The target was large ribosomal subunit protein uL22 from the Patescibacteria group.

Target sequence: MEIIALSKSVRIAPRKVRLVADAIRKLSVQTALDSLSNVNKRSAGPLEKTLKSAIANAKNNSKVSFESLAIKSIDILEAPSYKRYHASTKGRVHPYKRRGSHIRIILTDNKSQISNLKSQISSKEPNVQNSNDRKESK

Starting antibody Fv, numbered sequentially along each chain: VH: EVQLQQSGAELVKPGASVKLSCTASGFTLKDREIHWVKQRPEQGLEWIGRIFARLGFTKYDPKFQGKATITADTSSNTAYLQLSSLTSEDTAVYYCARSQLLDYWGQGTTLTVSS VL: DIVLTQSQKFMSTSVGDRVSVTCKASQNVDNDLAWYQQKPGQSPKALIYSASSRYSGVPDRFTGSGSGTDFTLTISNVQSEDLAEYFCQQYDSTPLTFGGGTKLEIK

Predicted complex (target, then binder):
Amino acid sequence: MEIIALSKSVRIAPRKVRLVADAIRKLSVQTALDSLSNVNKRSAGPLEKTLKSAIANAKNNSKVSFESLAIKSIDILEAPSYKRYHASTKGRVHPYKRRGSHIRIILTDNKSQISNLKSQISSKEPNVQNSNDRKESK
Amino acid sequence: EVQLQQSGAELVKPGASVKLSCTASGFTLKDREIHWVKQRPEQGLEWIGRIFARLGFTKYDPKFQGKATITADTSSNTAYLQLSSLTSEDTAVYYCARSQLLDYWGQGTTLTVSS
Amino acid sequence: DIVLTQSQKFMSTSVGDRVSVTCKASQNVDNDLAWYQQKPGQSPKALIYSASSRYSGVPDRFTGSGSGTDFTLTISNVQSEDLAEYFCQQYDSTPLTFGGGTKLEIK
């Protein structure tokens, strides 16, 4: 009863993706979607796309209501880095590293019976901000 | 039980403004988007815009920039659509609907703009 | 803006028949497509999300299919209460857009 979606090689550092993922991990599927569409962070788009893919991967089954879908996990995995270079003076090459992420979202179709997770799940308001026109945490 | 209860029909004159309401019950409006949709028989359904009430953030179809203003009052669990400088083209049924998926719709409010 | 085209504005059918309502998007919308039913004098009712997933309480005779640009709502074993207008809607990107609708008449 697990529905999985993956987005591989997202060109955003895992730490930045986890920040947004943490804000939505305990939300209902619909609240998470609505929150992601109102977050002005680069990582919100890939997370929203992956969540929509997970919803679409849910089977058309009259026993499984949309309202019973819950986020079981959002896993942000480090994707392989690749190197970029600046030309520099004195013949040195200055490498720098670009990190990417894999995003895996697992939905469950009702009452995820993971007792530890279930006992610690609480309703939480999203903490993500509108980044461009509002108070950013400093 | 999820419900969106909209305000009653309005008859207004051209050039006036009107403010339509949509009150949510069975869920907390603050945590969801509320969308507004216009329906006319010949033009079908047109998305006006939405608000995410927790942050007060709005998005509009460009056709409604300057015509429509969407607001929300989280303490009363109510979203509003204000329409300004009314013309006969604004005569329509206006719906509110919940969330990005538009899974629940209000009953609609008929607005008639007539001299 | 993503244009959704429902090529047939009117369809006529009989109880027990199978009918298909089509929706074509002007660009790829993945599976971010919904179907709605609007009976005369009523507000729209959500039938299908994610192209093919039924909401709770929607009869099994309503089946959504397709992805990308070409989508179909199929009504098998049409019932007299299926007299309504049916329209698609995309939620891939703003502005959200709707198909022009298909009115289903039951003979």

All structures, and all gains, losses and neutral effects, were computed rather than measured.

After heavy Ser99Arg and light Arg54Thr, predicted affinity was far lower. Heavy Ser99, in CDR-H3, had hydrogen-bonded to target Gln30 and Asp34, and light Arg54, in CDR-L2, had touched target Asn60. The variant could not be placed reliably, leaving its contacts and each substitution's share unknown.

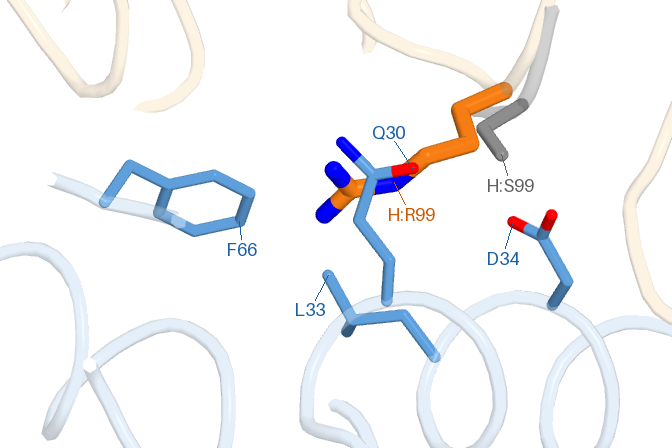
Heavy Ser99Arg laid onto the earlier pose near target Gln30 and Asp34, with the old side chain gray, the new one orange and target residues blue. These views use one predicted model apiece and draw its polar contacts as dashes; the text follows the consensus of the predictions, so the two can differ.

The heavy Gln100Ile form was predicted to perform far worse than the running best. This CDR-H3 glutamine had hydrogen-bonded to target Glu48 and Lys52. Isoleucine's branched, nonpolar side chain could make neither bond and may have fitted poorly, but no dependable pose emerged to show why.

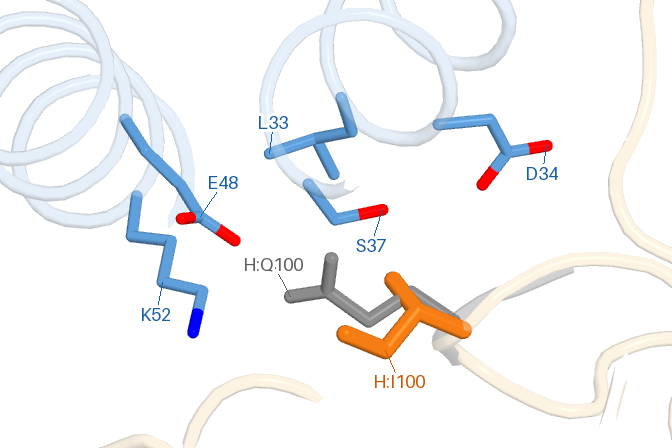
Heavy Gln100Ile with target Asp34, Glu48 and Lys52.

With heavy Glu33Asn and Gln100Tyr, modelled binding came out stronger. In CDR-H1, heavy Asn33 replaced a like-charge approach to target Asp34 with a hydrogen bond, while keeping the bonds to target Ser37 and Asn38. Heavy Tyr100 still bonded to target Glu48 and Lys52, and added packing against both and against Leu33 and Ser37. Charge relief and fuller packing probably outweighed a few contacts lost elsewhere, though their effects were not separated. Both substitutions were carried forward.

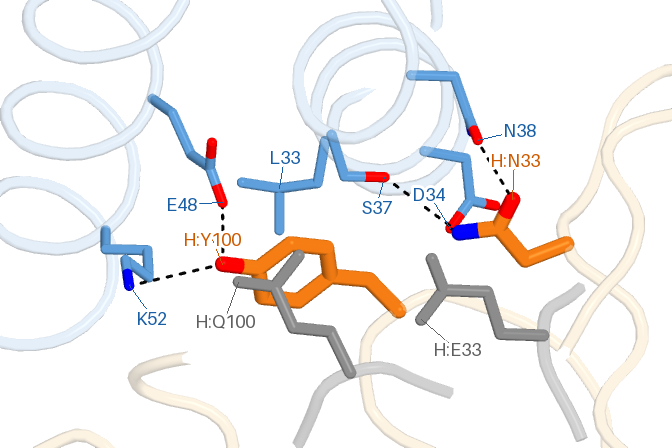
Heavy Glu33Asn and Gln100Tyr with target Leu33, Asp34, Ser37, Asn38, Glu48 and Lys52.

It seemed from the prediction that the variant with heavy Leu101Val and light Tyr49Leu bound less strongly than the running best. Shortening heavy 101, in CDR-H3, removed its contact with target Phe66. In the light framework, Leu49 still touched that ring but lost the tyrosine's contact with target Ile55 and its bond to the Phe66 backbone. Thinner coverage of this hydrophobic patch may have contributed.

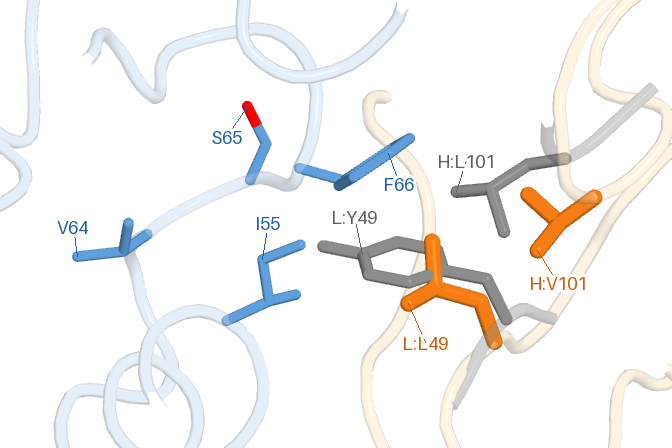
Heavy Leu101Val and light Tyr49Leu with target Ile55 and Phe66.

The heavy Phe57Val and Ser99Gly variant was a keeper, predicted to bind better, and became the running best. Heavy Val57, in CDR-H2, rested against target Asn38 as phenylalanine had. Heavy Gly99 gave up a hydrogen bond to target Gln30 and only grazed Asp34. Meanwhile, heavy Arg32 formed a salt bridge with target Asp34, and heavy Arg50 and Leu55 reached target Asn38. The smaller residues may have let their neighbours settle closer, but neither was tested alone.

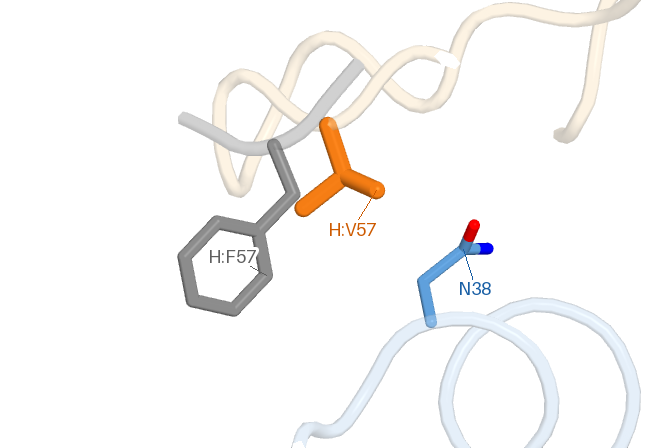
Heavy Phe57Val with target Asn38.

After heavy Leu101Ile and light Tyr49Pro, computed affinity was about the same. Heavy Ile101 only brushed target Phe66, while light Pro49 touched it without the tyrosine's other contacts. The pose shifted, costing heavy Arg50 its hydrogen bonds but adding packing on target Asp34, Val39 and Ala56. These changes may have offset one another, and light Tyr49 did not appear indispensable.

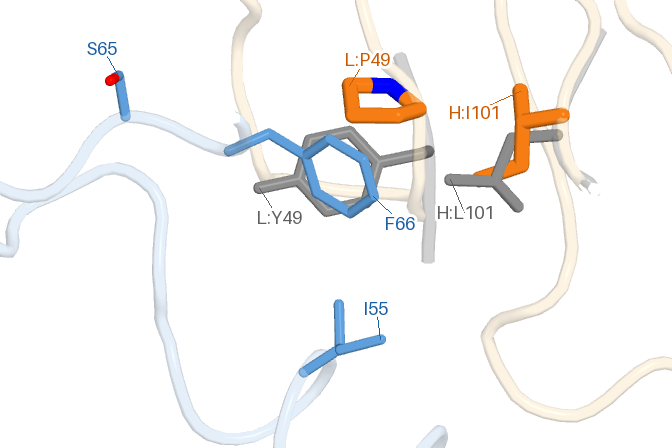
Heavy Leu101Ile and light Tyr49Pro with target Ile55 and Phe66.

The light Ser53Leu form performed on a par with the running best in the prediction. In CDR-L2, leucine lay against target Lys59, which serine had scarcely reached. A lysine's carbon chain can accept nonpolar packing, but this extra contact brought no evident benefit.

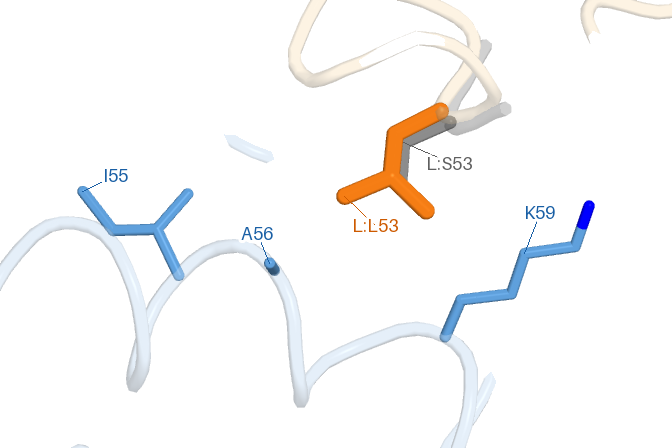
Light Ser53Leu with target Ile55, Ala56 and Lys59.

With heavy Phe52Tyr and light Ser53Ala, predicted binding came out about equal to the running best. The CDR-H2 ring covered target Asp34, Ser35 and Asn38 as before, its new hydroxyl finding no target partner. Light Ala53 met target Lys59, and light Ser52 gained a hydrogen bond to it, again without a net gain.

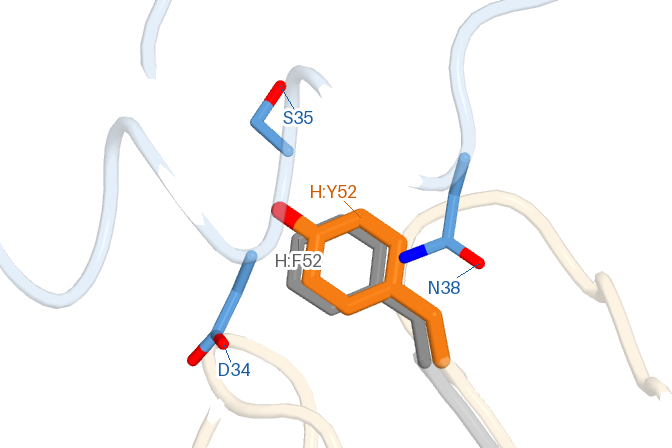
Heavy Phe52Tyr with target Asp34, Ser35 and Asn38.

The variant with heavy Arg54Trp and light Asp32Thr seemed, as modelled, to bind about as strongly as the running best. Heavy 54, in CDR-H2, made no lasting target contact with either side chain. Light Thr32, in CDR-L1, stayed against target Lys52 but lost the aspartate's salt bridge. Either that bridge mattered little or new contacts with target Thr31, Val39 and Asn60 compensated.

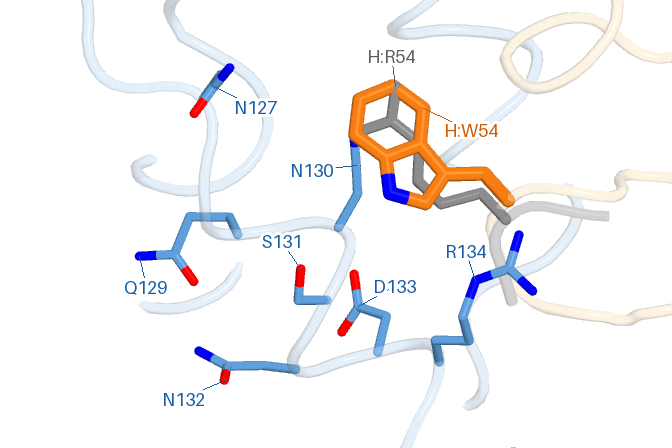
Heavy Arg54Trp with target Asn127 and Gln129 through Arg134.

The heavy Leu101Tyr variant was predicted to bind better and was carried forward. Leucine had touched target Phe66, whereas tyrosine reached both Phe66 and Leu33. The larger ring probably filled this hydrophobic site more fully, consistent with the scant contact made by valine and isoleucine. Backbone hydrogen bonds also appeared from heavy Asp31 to target Thr31 and from light Arg54 to target Lys59, although the light chain lost some packing.

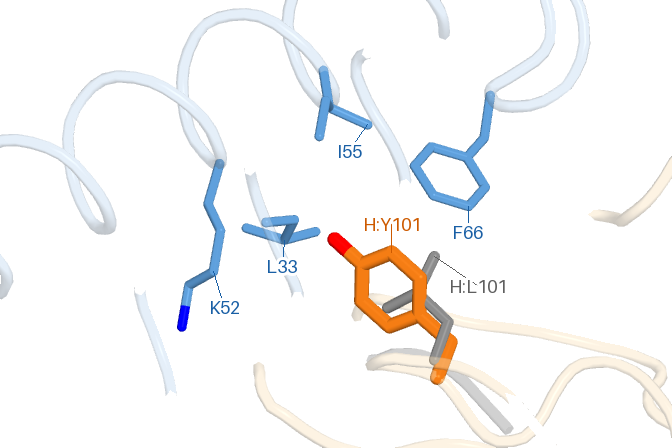
Heavy Leu101Tyr with target Leu33, Lys52, Ile55 and Phe66.

After heavy Gly99Thr and light Ser56Tyr, predicted affinity was lower. Heavy Thr99 still only grazed target Asp34, and the salt bridge from heavy Arg32 disappeared. In CDR-L2, light Tyr56 lost the serine's faint contact with target Ser65 and Glu67. Crowding at heavy 99 was plausible, but either substitution could have been responsible.

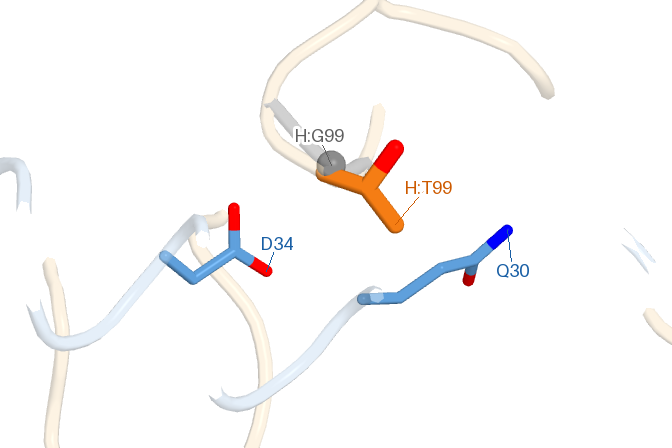
Heavy Gly99Thr with target Gln30 and Asp34.

The heavy Gly99Asp form was computed to perform worse than the running best. It put a negative charge beside target Asp34, where glycine had no side chain. The pose moved, heavy Arg32 lost its salt bridge, and light Tyr49 left target Phe66. Repulsion and added bulk were the likely causes.

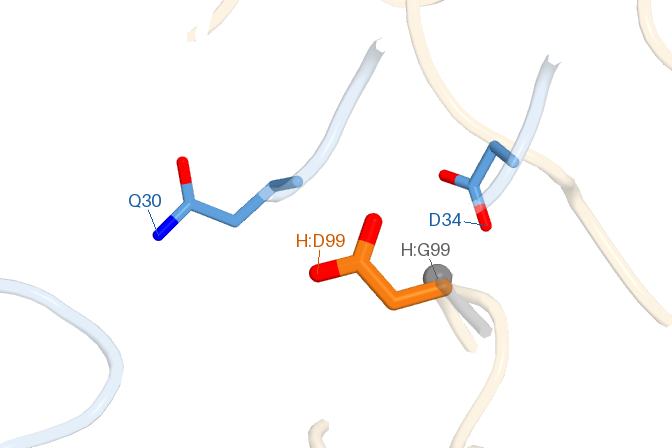
Heavy Gly99Asp with target Gln30 and Asp34.

With heavy Tyr100Pro and light Ser56Asp, modelled binding came out about equal to the running best. Proline lost the tyrosine's hydrogen bonds and nestled against target Gln30, Leu33, Asp34 and Phe66. Light Asp56 bonded to target Ser65 but approached the like-charged Glu67. Polar bonds from heavy 100 thus appeared replaceable in this setting, so their absence alone might not explain the earlier isoleucine result.

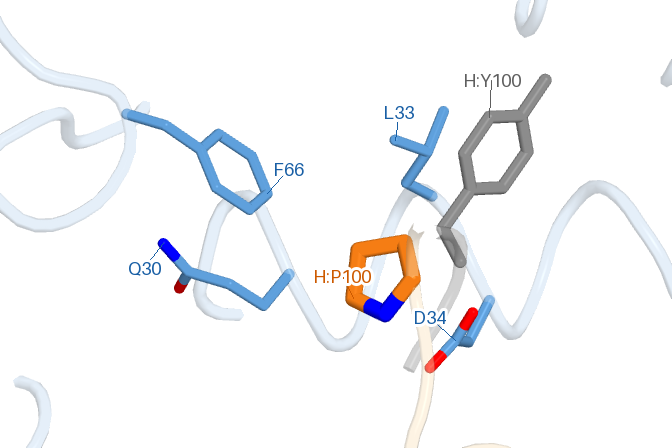
Heavy Tyr100Pro, with the old binder laid onto the new pose, near target Gln30, Leu33, Asp34 and Phe66.

The heavy Arg32Leu variant brought no predicted gain or loss. In CDR-H1, leucine kept the packing on target Gln30 but gave up the salt bridge to Asp34. Heavy Asn33 also lost its bond to target Ser37, while new packing appeared on target Thr31 and Phe66. The bridge therefore seemed dispensable, and its loss was unlikely to account fully for the setbacks involving heavy 99.

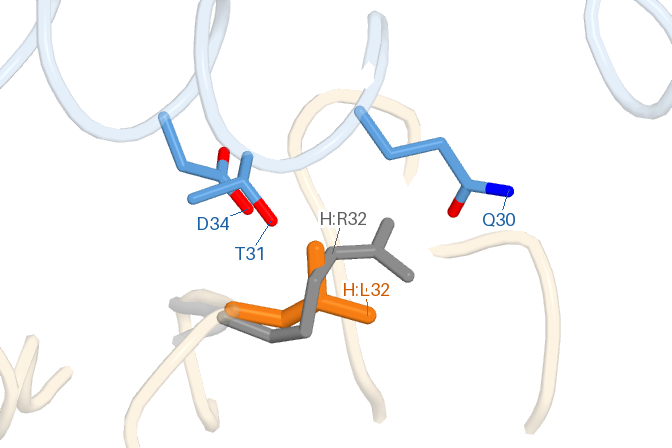
Heavy Arg32Leu with target Gln30, Thr31 and Asp34.

The best design overall carried heavy Glu33Asn, Phe57Val, Ser99Gly, Gln100Tyr and Leu101Tyr, with the light chain unchanged. It had a confidently modelled interface and was predicted to bind far better than the start.

Final sequence: VH: EVQLQQSGAELVKPGASVKLSCTASGFTLKDRNIHWVKQRPEQGLEWIGRIFARLGVTKYDPKFQGKATITADTSSNTAYLQLSSLTSEDTAVYYCARGYYLDYWGQGTTLTVSS VL: DIVLTQSQKFMSTSVGDRVSVTCKASQNVDNDLAWYQQKPGQSPKALIYSASSRYSGVPDRFTGSGSGTDFTLTISNVQSEDLAEYFCQQYDSTPLTFGGGTKLEIK

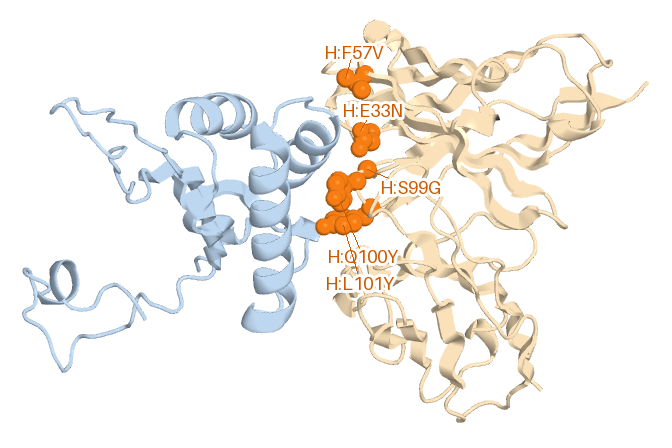
The final complex, with the target pale blue, the binder pale orange and side chains that differ from the start as orange spheres.

The predictions favored a heavy chain fitted closely to the target helix around Asp34, Ser37 and Asn38, with neutral, hydrogen-bonding asparagine at heavy 33, an aromatic ring at heavy 52, compact valine at heavy 57 and glycine at heavy 99. Tyrosine at heavy 100 combined packing with bonds to target Glu48 and Lys52, although proline was tolerated in one pairing. The clearest single gain came from tyrosine at heavy 101, spanning target Leu33 and Phe66.

The predictions argued against negative charge beside target Asp34, isoleucine at heavy 100 and, less certainly, larger residues at heavy 99 or trimming heavy 101 and light 49 together to valine and leucine. Extra packing on target Lys59 offered little, and the salt bridges from heavy 32 and light 32 appeared expendable. What they favored most was an uncrowded fit around target Asp34 and aromatic cover over target Leu33 and Phe66.